# Fitting a minibinder around a proline on a COQ10 START domain

A proline sits in a loop just past the end of a strand, offering a small nonpolar ring to anything that docks there. It belongs to our target, a coenzyme Q-binding protein COQ10 START domain-containing protein from Pasteurellaceae, and our binder is a helical miniprotein of 70 residues. All structures and binding changes here are computed, and none has been confirmed by measurement.

Target sequence: MPTINQSALVPYSAAQMYQLVNNYERYPEFVPGCVNGRTLTQNGHELTAELVISKAGIRQQFTTRNQMVENRSIKMQLVEGPFRFLQGEWQFDELDECCCKIALKLEFEFSNPLIAMAFGQIFTHLTSKMIDAFKQRAREVYHGAN

Starting binder: GKEALMEELRRLIEAGRPISREKVEELLAEAKRYLPEESVRHVEKVFAKAEAGKVSGELVVSMMLFHLED

Structure prediction before any mutation:
Amino acid sequence: MPTINQSALVPYSAAQMYQLVNNYERYPEFVPGCVNGRTLTQNGHELTAELVISKAGIRQQFTTRNQMVENRSIKMQLVEGPFRFLQGEWQFDELDECCCKIALKLEFEFSNPLIAMAFGQIFTHLTSKMIDAFKQRAREVYHGAN
Amino acid sequence: GKEALMEELRRLIEAGRPISREKVEELLAEAKRYLPEESVRHVEKVFAKAEAGKVSGELVVSMMLFHLED
Repeated sequence: MPTINQSALVPYSAAQMYQLVNNYERYPEFVPGCVNGRTLTQNGHELTAELVISKAGIRQQFTTRNQMVENRSIKMQLVEGPFRFLQGEWQFDELDECCCKIALKLEFEFSNPLIAMAFGQIFTHLTSKMIDAFKQRAREVYHGAN
Repeated sequence: GKEALMEELRRLIEAGRPISREKVEELLAEAKRYLPEESVRHVEKVFAKAEAGKVSGELVVSMMLFHLED
């Protein structure tokens, strides 16, 4: 079962990083392999997000239900997609008024063995670059450290 | 070179041990060879906070790495 467990310390607040991660409609601008992202529904501290990942001629769409604690965490559970299992969590730990620790934990298993063979390493690689993508996006959007 | 410095910074962060003031100063002096003045000023500001006990030396090293990765 592929897993991602990564973290980084960044010179941005937890609120700043949470805002970038929770803005799924902007993912195509900077998230590797993401060609579409949207928030389908939102009610209180729960939303449903749809992402489309395309790489090497393979296009996959999935939807998660996300439970949010503002500026602190986003827990993701699979609603629909090519997975038998997908769940994950973003955590944002404020360290100082200008700095935070961001962490991503993700576990998944594709439901179709042929898709797993063809796309599994690609998807694992793209998701392993998520922290780096958000670090770079933060540099662009916030234009310097606090 | 720069890549070797970045790898050392990653190793120090991964170890999770306190990093001495002297080691932080040594790393910063080397990092200045690869960083623009703006990035150096930011890291120095974080270092001043670490000397005041407000943040850890590990945060200083992490911010060096953050800027080197840019």

The proline is the target's Pro11. Around it lie Leu9 and Val10 on the strand, Tyr12 in the loop, a stretch from Leu95 to Cys99, and a helix bearing Lys135 and Arg139. The binder faces them with its third and fourth helices. Each step makes replacements in the baseline, the best binder so far.

## 1. p.Glu38Gly

Glu38, in the binder's third helix, has no lasting contact with the target. Versus the baseline, the p.Glu38Gly variant is predicted to be the weaker binder. Its placement on the target becomes uncertain. Glycine can loosen a helix, but no lost contact explains the result. Glu38 stays.

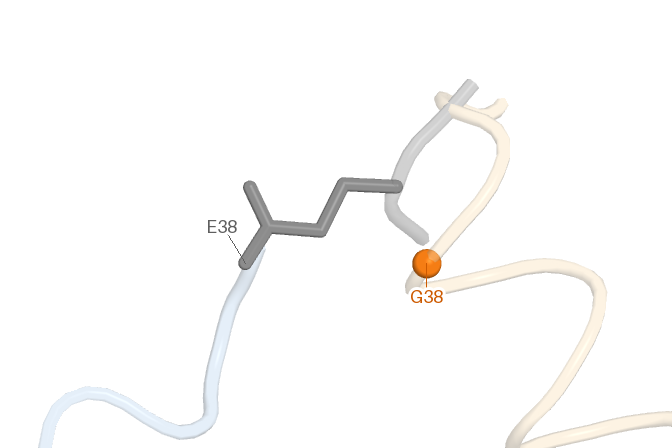
Close-up of p.Glu38Gly, with no target residue near enough to draw; in these close-ups the old side chain is gray, the new one orange and the target's residues blue. These views use one predicted model apiece and draw its polar contacts as dashes; a bond that most other predictions lack is treated as absent in the text.

## 2. p.Met63Ala

Met63, in the binder's fourth helix, lies across the target's Leu9, Val10 and Pro11. When introduced into this binder, p.Met63Ala is predicted to impair binding. No reliable docked arrangement emerges. A lone methyl group is probably too short to cover this nonpolar patch, and the methionine remains.

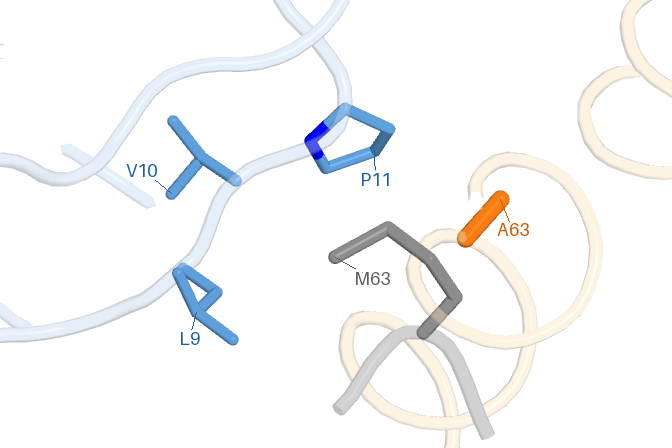
p.Met63Ala beside the target's Leu9, Val10 and Pro11.

## 3. p.Val46Leu

The binder's Val46, in the third helix, makes no steady target contact. Here is the predicted call for p.Val46Leu: binding is up. Leu46 reaches the target's Cys99, and the binder's Met63 now meets that cysteine too. The extra carbon likely lets the side chain bridge a gap to a fairly hydrophobic partner. Leu46 joins the baseline.

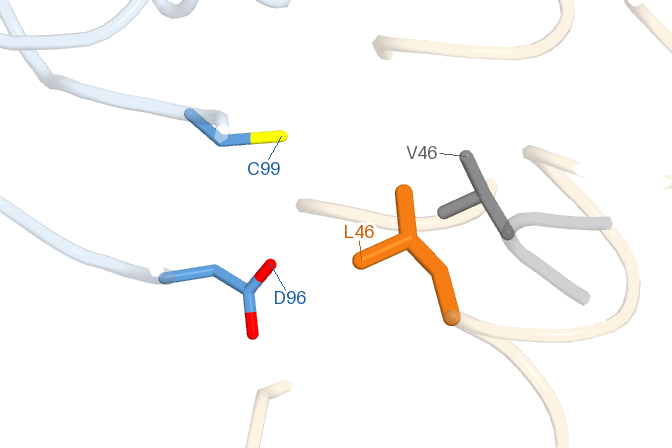
p.Val46Leu with the target's Asp96 and Cys99.

## 4. p.Asp70Trp

Asp70, the binder's last residue, just grazes the target's Arg139 in the current baseline. The replacement p.Asp70Trp is expected to impair binding. The complex can no longer be modelled with confidence. A small acid may suit the neighborhood of a positively charged arginine better than a bulky indole does, though so faint a contact is thin evidence. Asp70 is retained.

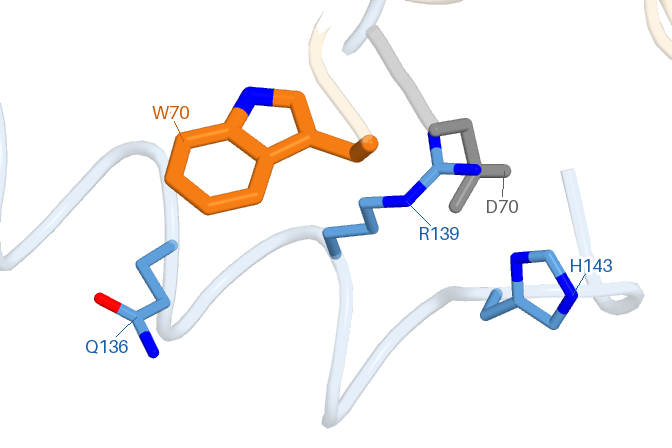
p.Asp70Trp with the target's Gln136, Arg139 and His143.

## 5. p.His42Phe

His42, in the binder's third helix, rests against the target's Pro11. Versus the baseline, the p.His42Phe variant is predicted to be the stronger binder. Phe42 keeps the proline contact and extends to the target's Cys98, Cys99 and Asn146. A wholly nonpolar ring plausibly fits between proline and cysteines better than imidazole, whose nitrogens need hydrogen-bond partners when buried. Phe42 is carried forward.

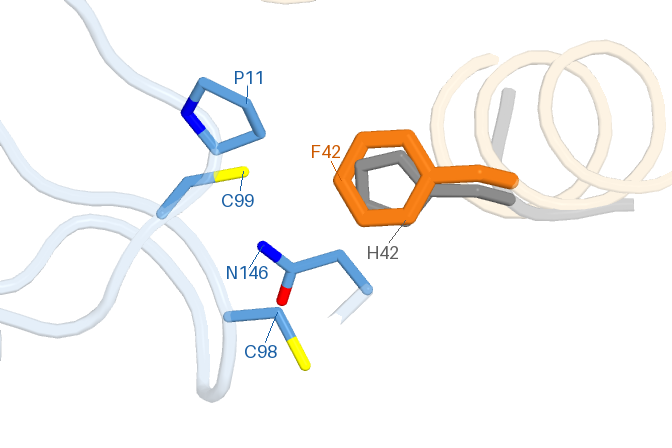
p.His42Phe among the target's Pro11, Cys98, Cys99 and Asn146.

## 6. p.Phe66Ser

Phe66, in the binder's fourth helix, nestles among the target's Val10, Pro11, Tyr12, Lys135 and Arg139, and its backbone forms a hydrogen bond to Arg139. When introduced into this binder, p.Phe66Ser is predicted to impair binding severely. The variant finds no dependable position on the target. Serine presumably leaves empty a pocket lined by nonpolar residues and the long carbon stems of lysine and arginine. The baseline is unchanged.

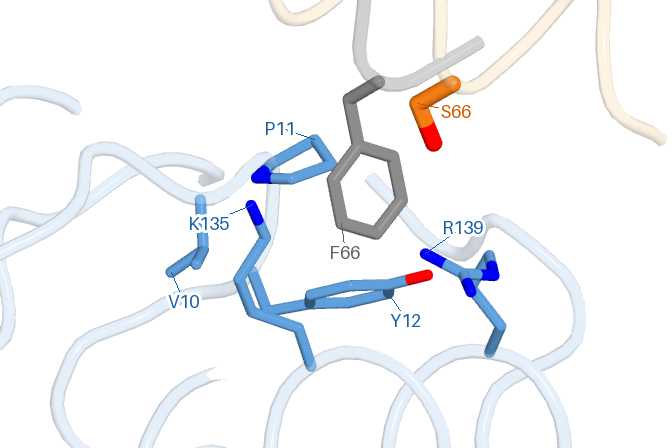
p.Phe66Ser with the target's Val10, Pro11, Tyr12, Lys135 and Arg139.

## 7. p.Glu38Gly/p.Lys45Arg

Neither Glu38 nor Lys45, both in the binder's third helix, holds a steady contact with the target. Here is the predicted call for p.Glu38Gly/p.Lys45Arg: binding is about flat. Gly38 remains out of contact, while Arg45 only brushes the target's Asn146. The predicted cost of the glycine in step 1 does not reappear, but both the baseline and position 45 differ now, so we cannot say why. Neither replacement is kept.

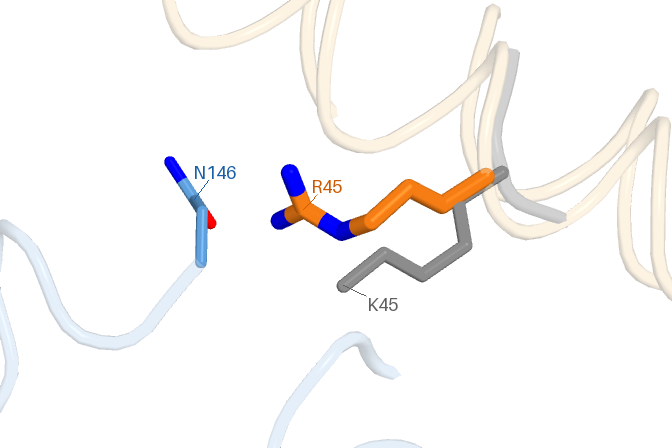
p.Lys45Arg near the target's Asn146.

## 8. p.His67Phe

His67, near the end of the binder's fourth helix, makes only glancing contact with the target's Pro11. The replacement p.His67Phe is predicted to improve binding by a large margin. Phe67 settles firmly against the proline. Aromatic faces pair well with proline's ring hydrogens, and the larger, less polar ring likely makes more of that opportunity. Phe67 enters the baseline.

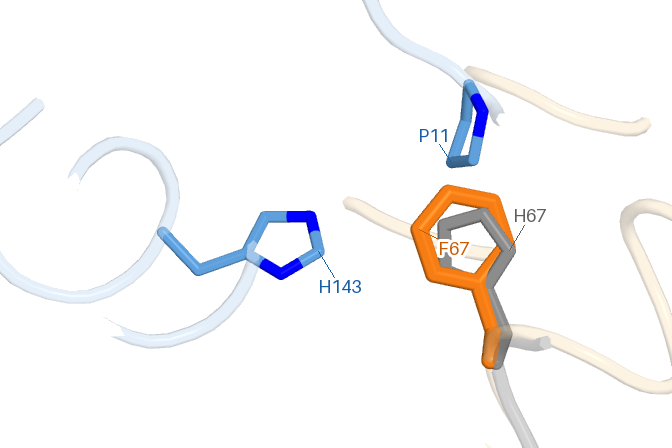
p.His67Phe with the target's Pro11 and His143.

## 9. p.Phe66Asp/p.Phe67Pro

The binder's Phe66 and Phe67 both touch the target's Pro11, and Phe66 also meets Tyr12, Lys135 and Arg139. Versus the baseline, the p.Phe66Asp/p.Phe67Pro variant is expected to be a far weaker binder. Its binding geometry is unresolved. Aspartate brings charge into a largely nonpolar pocket and proline tends to break helices, so either or both could be responsible. Both phenylalanines stay.

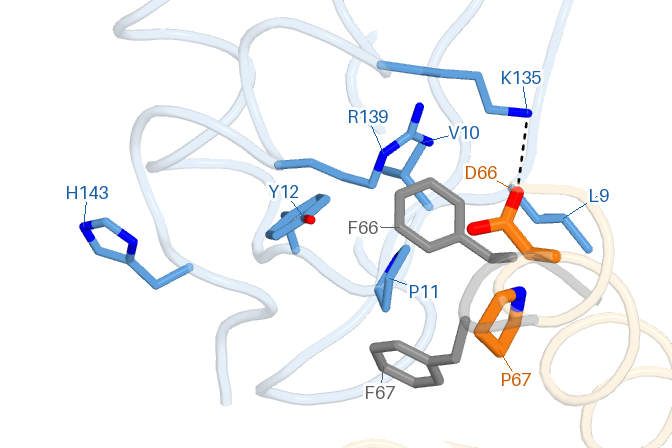
p.Phe66Asp/p.Phe67Pro with the target's Leu9 to Tyr12, Lys135, Arg139 and His143.

## 10. p.Phe66Asn

The binder's Phe66 still links the target's Pro11 and Tyr12 with Lys135 and Arg139. When introduced into this binder, p.Phe66Asn is predicted to impair binding. Asn66 merely skims the target's Leu9, Pro11 and Lys135, and the backbone hydrogen bond to Arg139 is gone. Elsewhere, the binder's Phe42 and Leu46 lose the target's Cys99, and its Ser62 loses Leu9. That spread suggests the ring at 66 helps seat the whole binder. The variant is dropped.

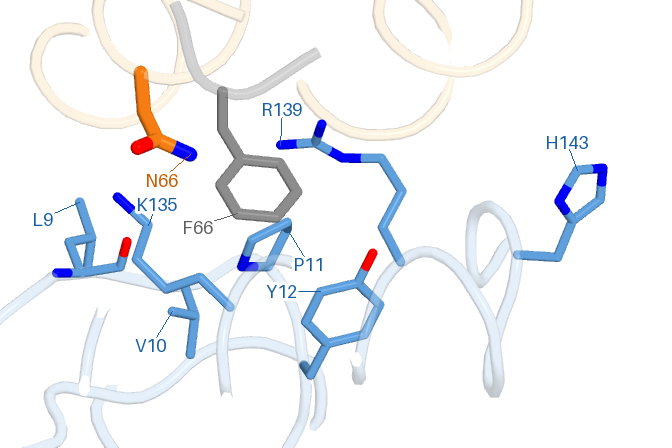
p.Phe66Asn with the target's Leu9 to Tyr12, Lys135, Arg139 and His143.

## 11. p.Gly57Ala/p.Met63Ile

In the binder's fourth helix, Gly57 has no steady target contact, while Met63 touches the target's Leu9, Val10, Pro11 and Cys99. Here is the predicted call for p.Gly57Ala/p.Met63Ile: binding is up. Ala57 stays off the interface. Ile63 gives up Leu9 but keeps the rest, and the binder's Glu69 regains a salt bridge to the target's Lys135, seen in the starting design. Alanine may steady the helix and isoleucine may fit more snugly, but their contributions cannot be separated. Both are adopted.

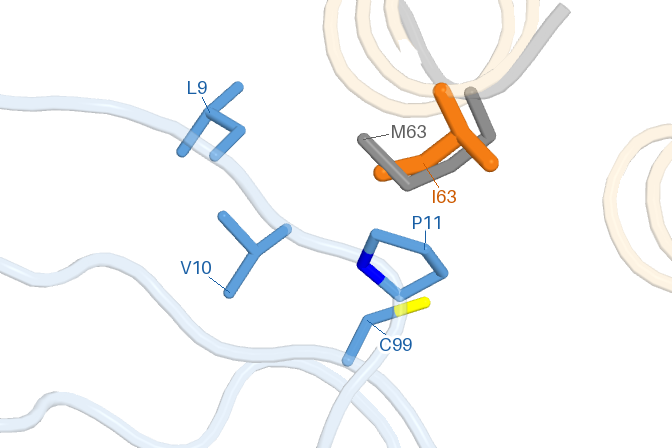
p.Met63Ile with the target's Leu9, Val10, Pro11 and Cys99.

## 12. p.Phe66Trp

In this baseline, the binder's Phe66 contacts the target's Val10, Pro11, Tyr12, Lys135 and Arg139. The replacement p.Phe66Trp is expected to impair binding. Trp66 preserves those contacts and the backbone hydrogen bond to Arg139, but the salt bridge from the binder's Glu69 to the target's Lys135 disappears. The larger indole may crowd the pocket and nudge the lysine aside. Phe66 remains.

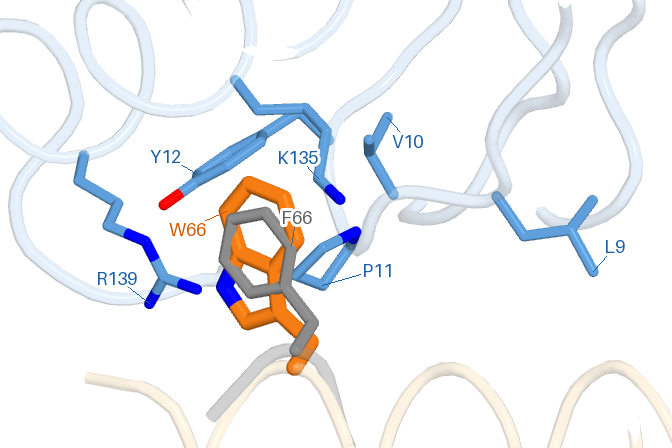
p.Phe66Trp with the target's Leu9 to Tyr12, Lys135 and Arg139.

## 13. p.Glu22Arg

Glu22 sits in the binder's second helix, away from the interface. Versus the baseline, the p.Glu22Arg variant is predicted to be about as good a binder. Arg22 finds no steady partner on the target either, which is likely why reversing the charge matters so little. The baseline keeps its glutamate.

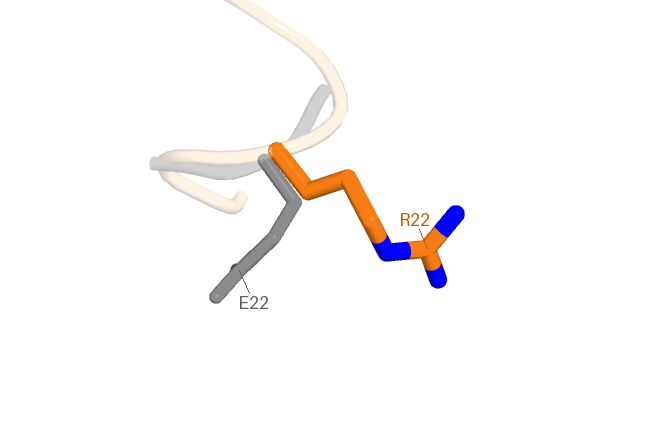
p.Glu22Arg, with no target residue close enough to appear.

## 14. p.Phe67Leu

The binder's Phe67 leans on the target's Pro11. When introduced into this binder, p.Phe67Leu is predicted to impair binding. Leu67 leaves the proline for the target's Ala145, which the binder's Phe42 now touches as well. Together with the histidine seen earlier, this suggests that the position needs a ring that is both aromatic and nonpolar. Phe67 is retained.

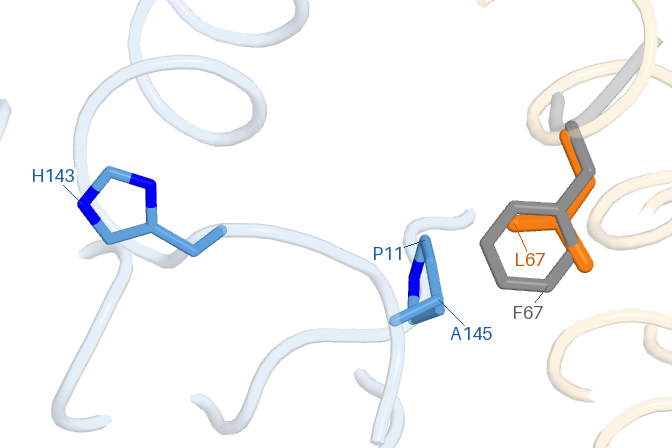
p.Phe67Leu with the target's Pro11, His143 and Ala145.

## 15. p.Ser62Ala

Ser62, in the binder's fourth helix, sits against the target's Leu9. Here is the predicted call for p.Ser62Ala: binding is essentially flat. Ala62 makes the same contact, so the hydroxyl apparently adds little and either small side chain will do. Ser62 stays.

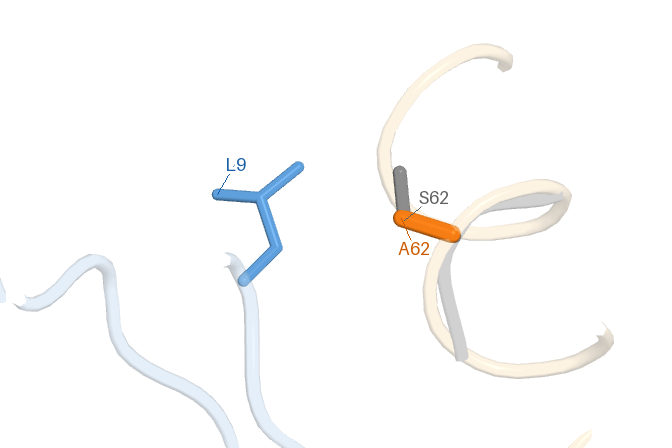
p.Ser62Ala beside the target's Leu9.

## 16. p.Ile63Leu

The binder's Ile63 contacts the target's Val10, Pro11 and Cys99. The replacement p.Ile63Leu is expected to impair binding greatly. Leu63 holds on to Val10 and Pro11 but loses Cys99. These isomers differ in where they branch, so shape is the likely cause, although the lost contact may not explain so large a drop. Ile63 is kept.

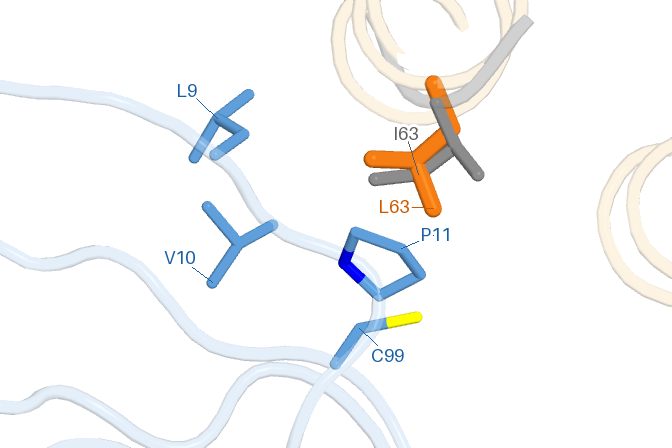
p.Ile63Leu with the target's Leu9, Val10, Pro11 and Cys99.

## What this target wants

The best design is the one from step 11, carrying p.His42Phe/p.Val46Leu/p.Gly57Ala/p.Met63Ile/p.His67Phe. It is predicted to bind far better than the starting binder, with a confidently modelled interface.

Final binder: GKEALMEELRRLIEAGRPISREKVEELLAEAKRYLPEESVRFVEKLFAKAEAGKVSAELVVSIMLFFLED

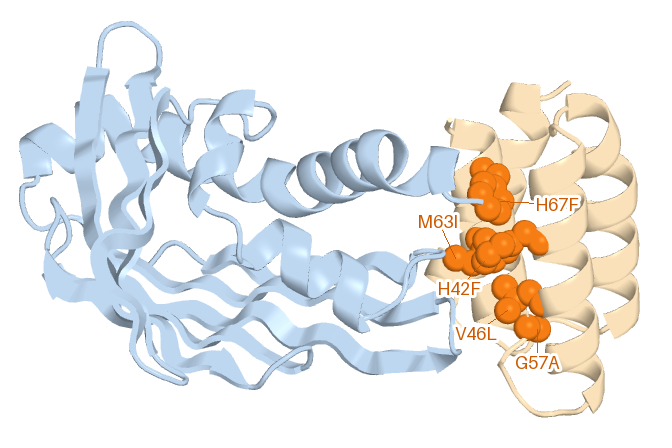
The final complex, with the target pale blue, the binder pale orange and the side chains that differ from the start as orange spheres.

The predictions favor a nonpolar collar around the target's Pro11, with phenylalanine at binder positions 42, 66 and 67. Phe66 appears to be the anchor, reaching from the proline loop to the target's Lys135 and Arg139. Toward the target's Cys99, they favor leucine at binder position 46 and isoleucine at 63, the latter introduced together with Ala57. Serine or alanine serves at 62, facing the target's Leu9.

At the rim, the final model pairs opposite charges: the binder's Lys49 with the target's Asp96, and its Glu69 with Lys135 and Arg139. These binder residues are never varied, nor is Leu59, which lies against the target's Leu9, Leu95 and Cys99, so their value is inferred from structure alone.

The predictions argue against small polar residues or tryptophan at binder position 66, alanine or leucine at 63, histidine at 42 or 67, leucine at 67, and tryptophan in place of Asp70. Hydrophobicity alone is not expected to be enough here: each side chain also needs the size and shape of the space it fills.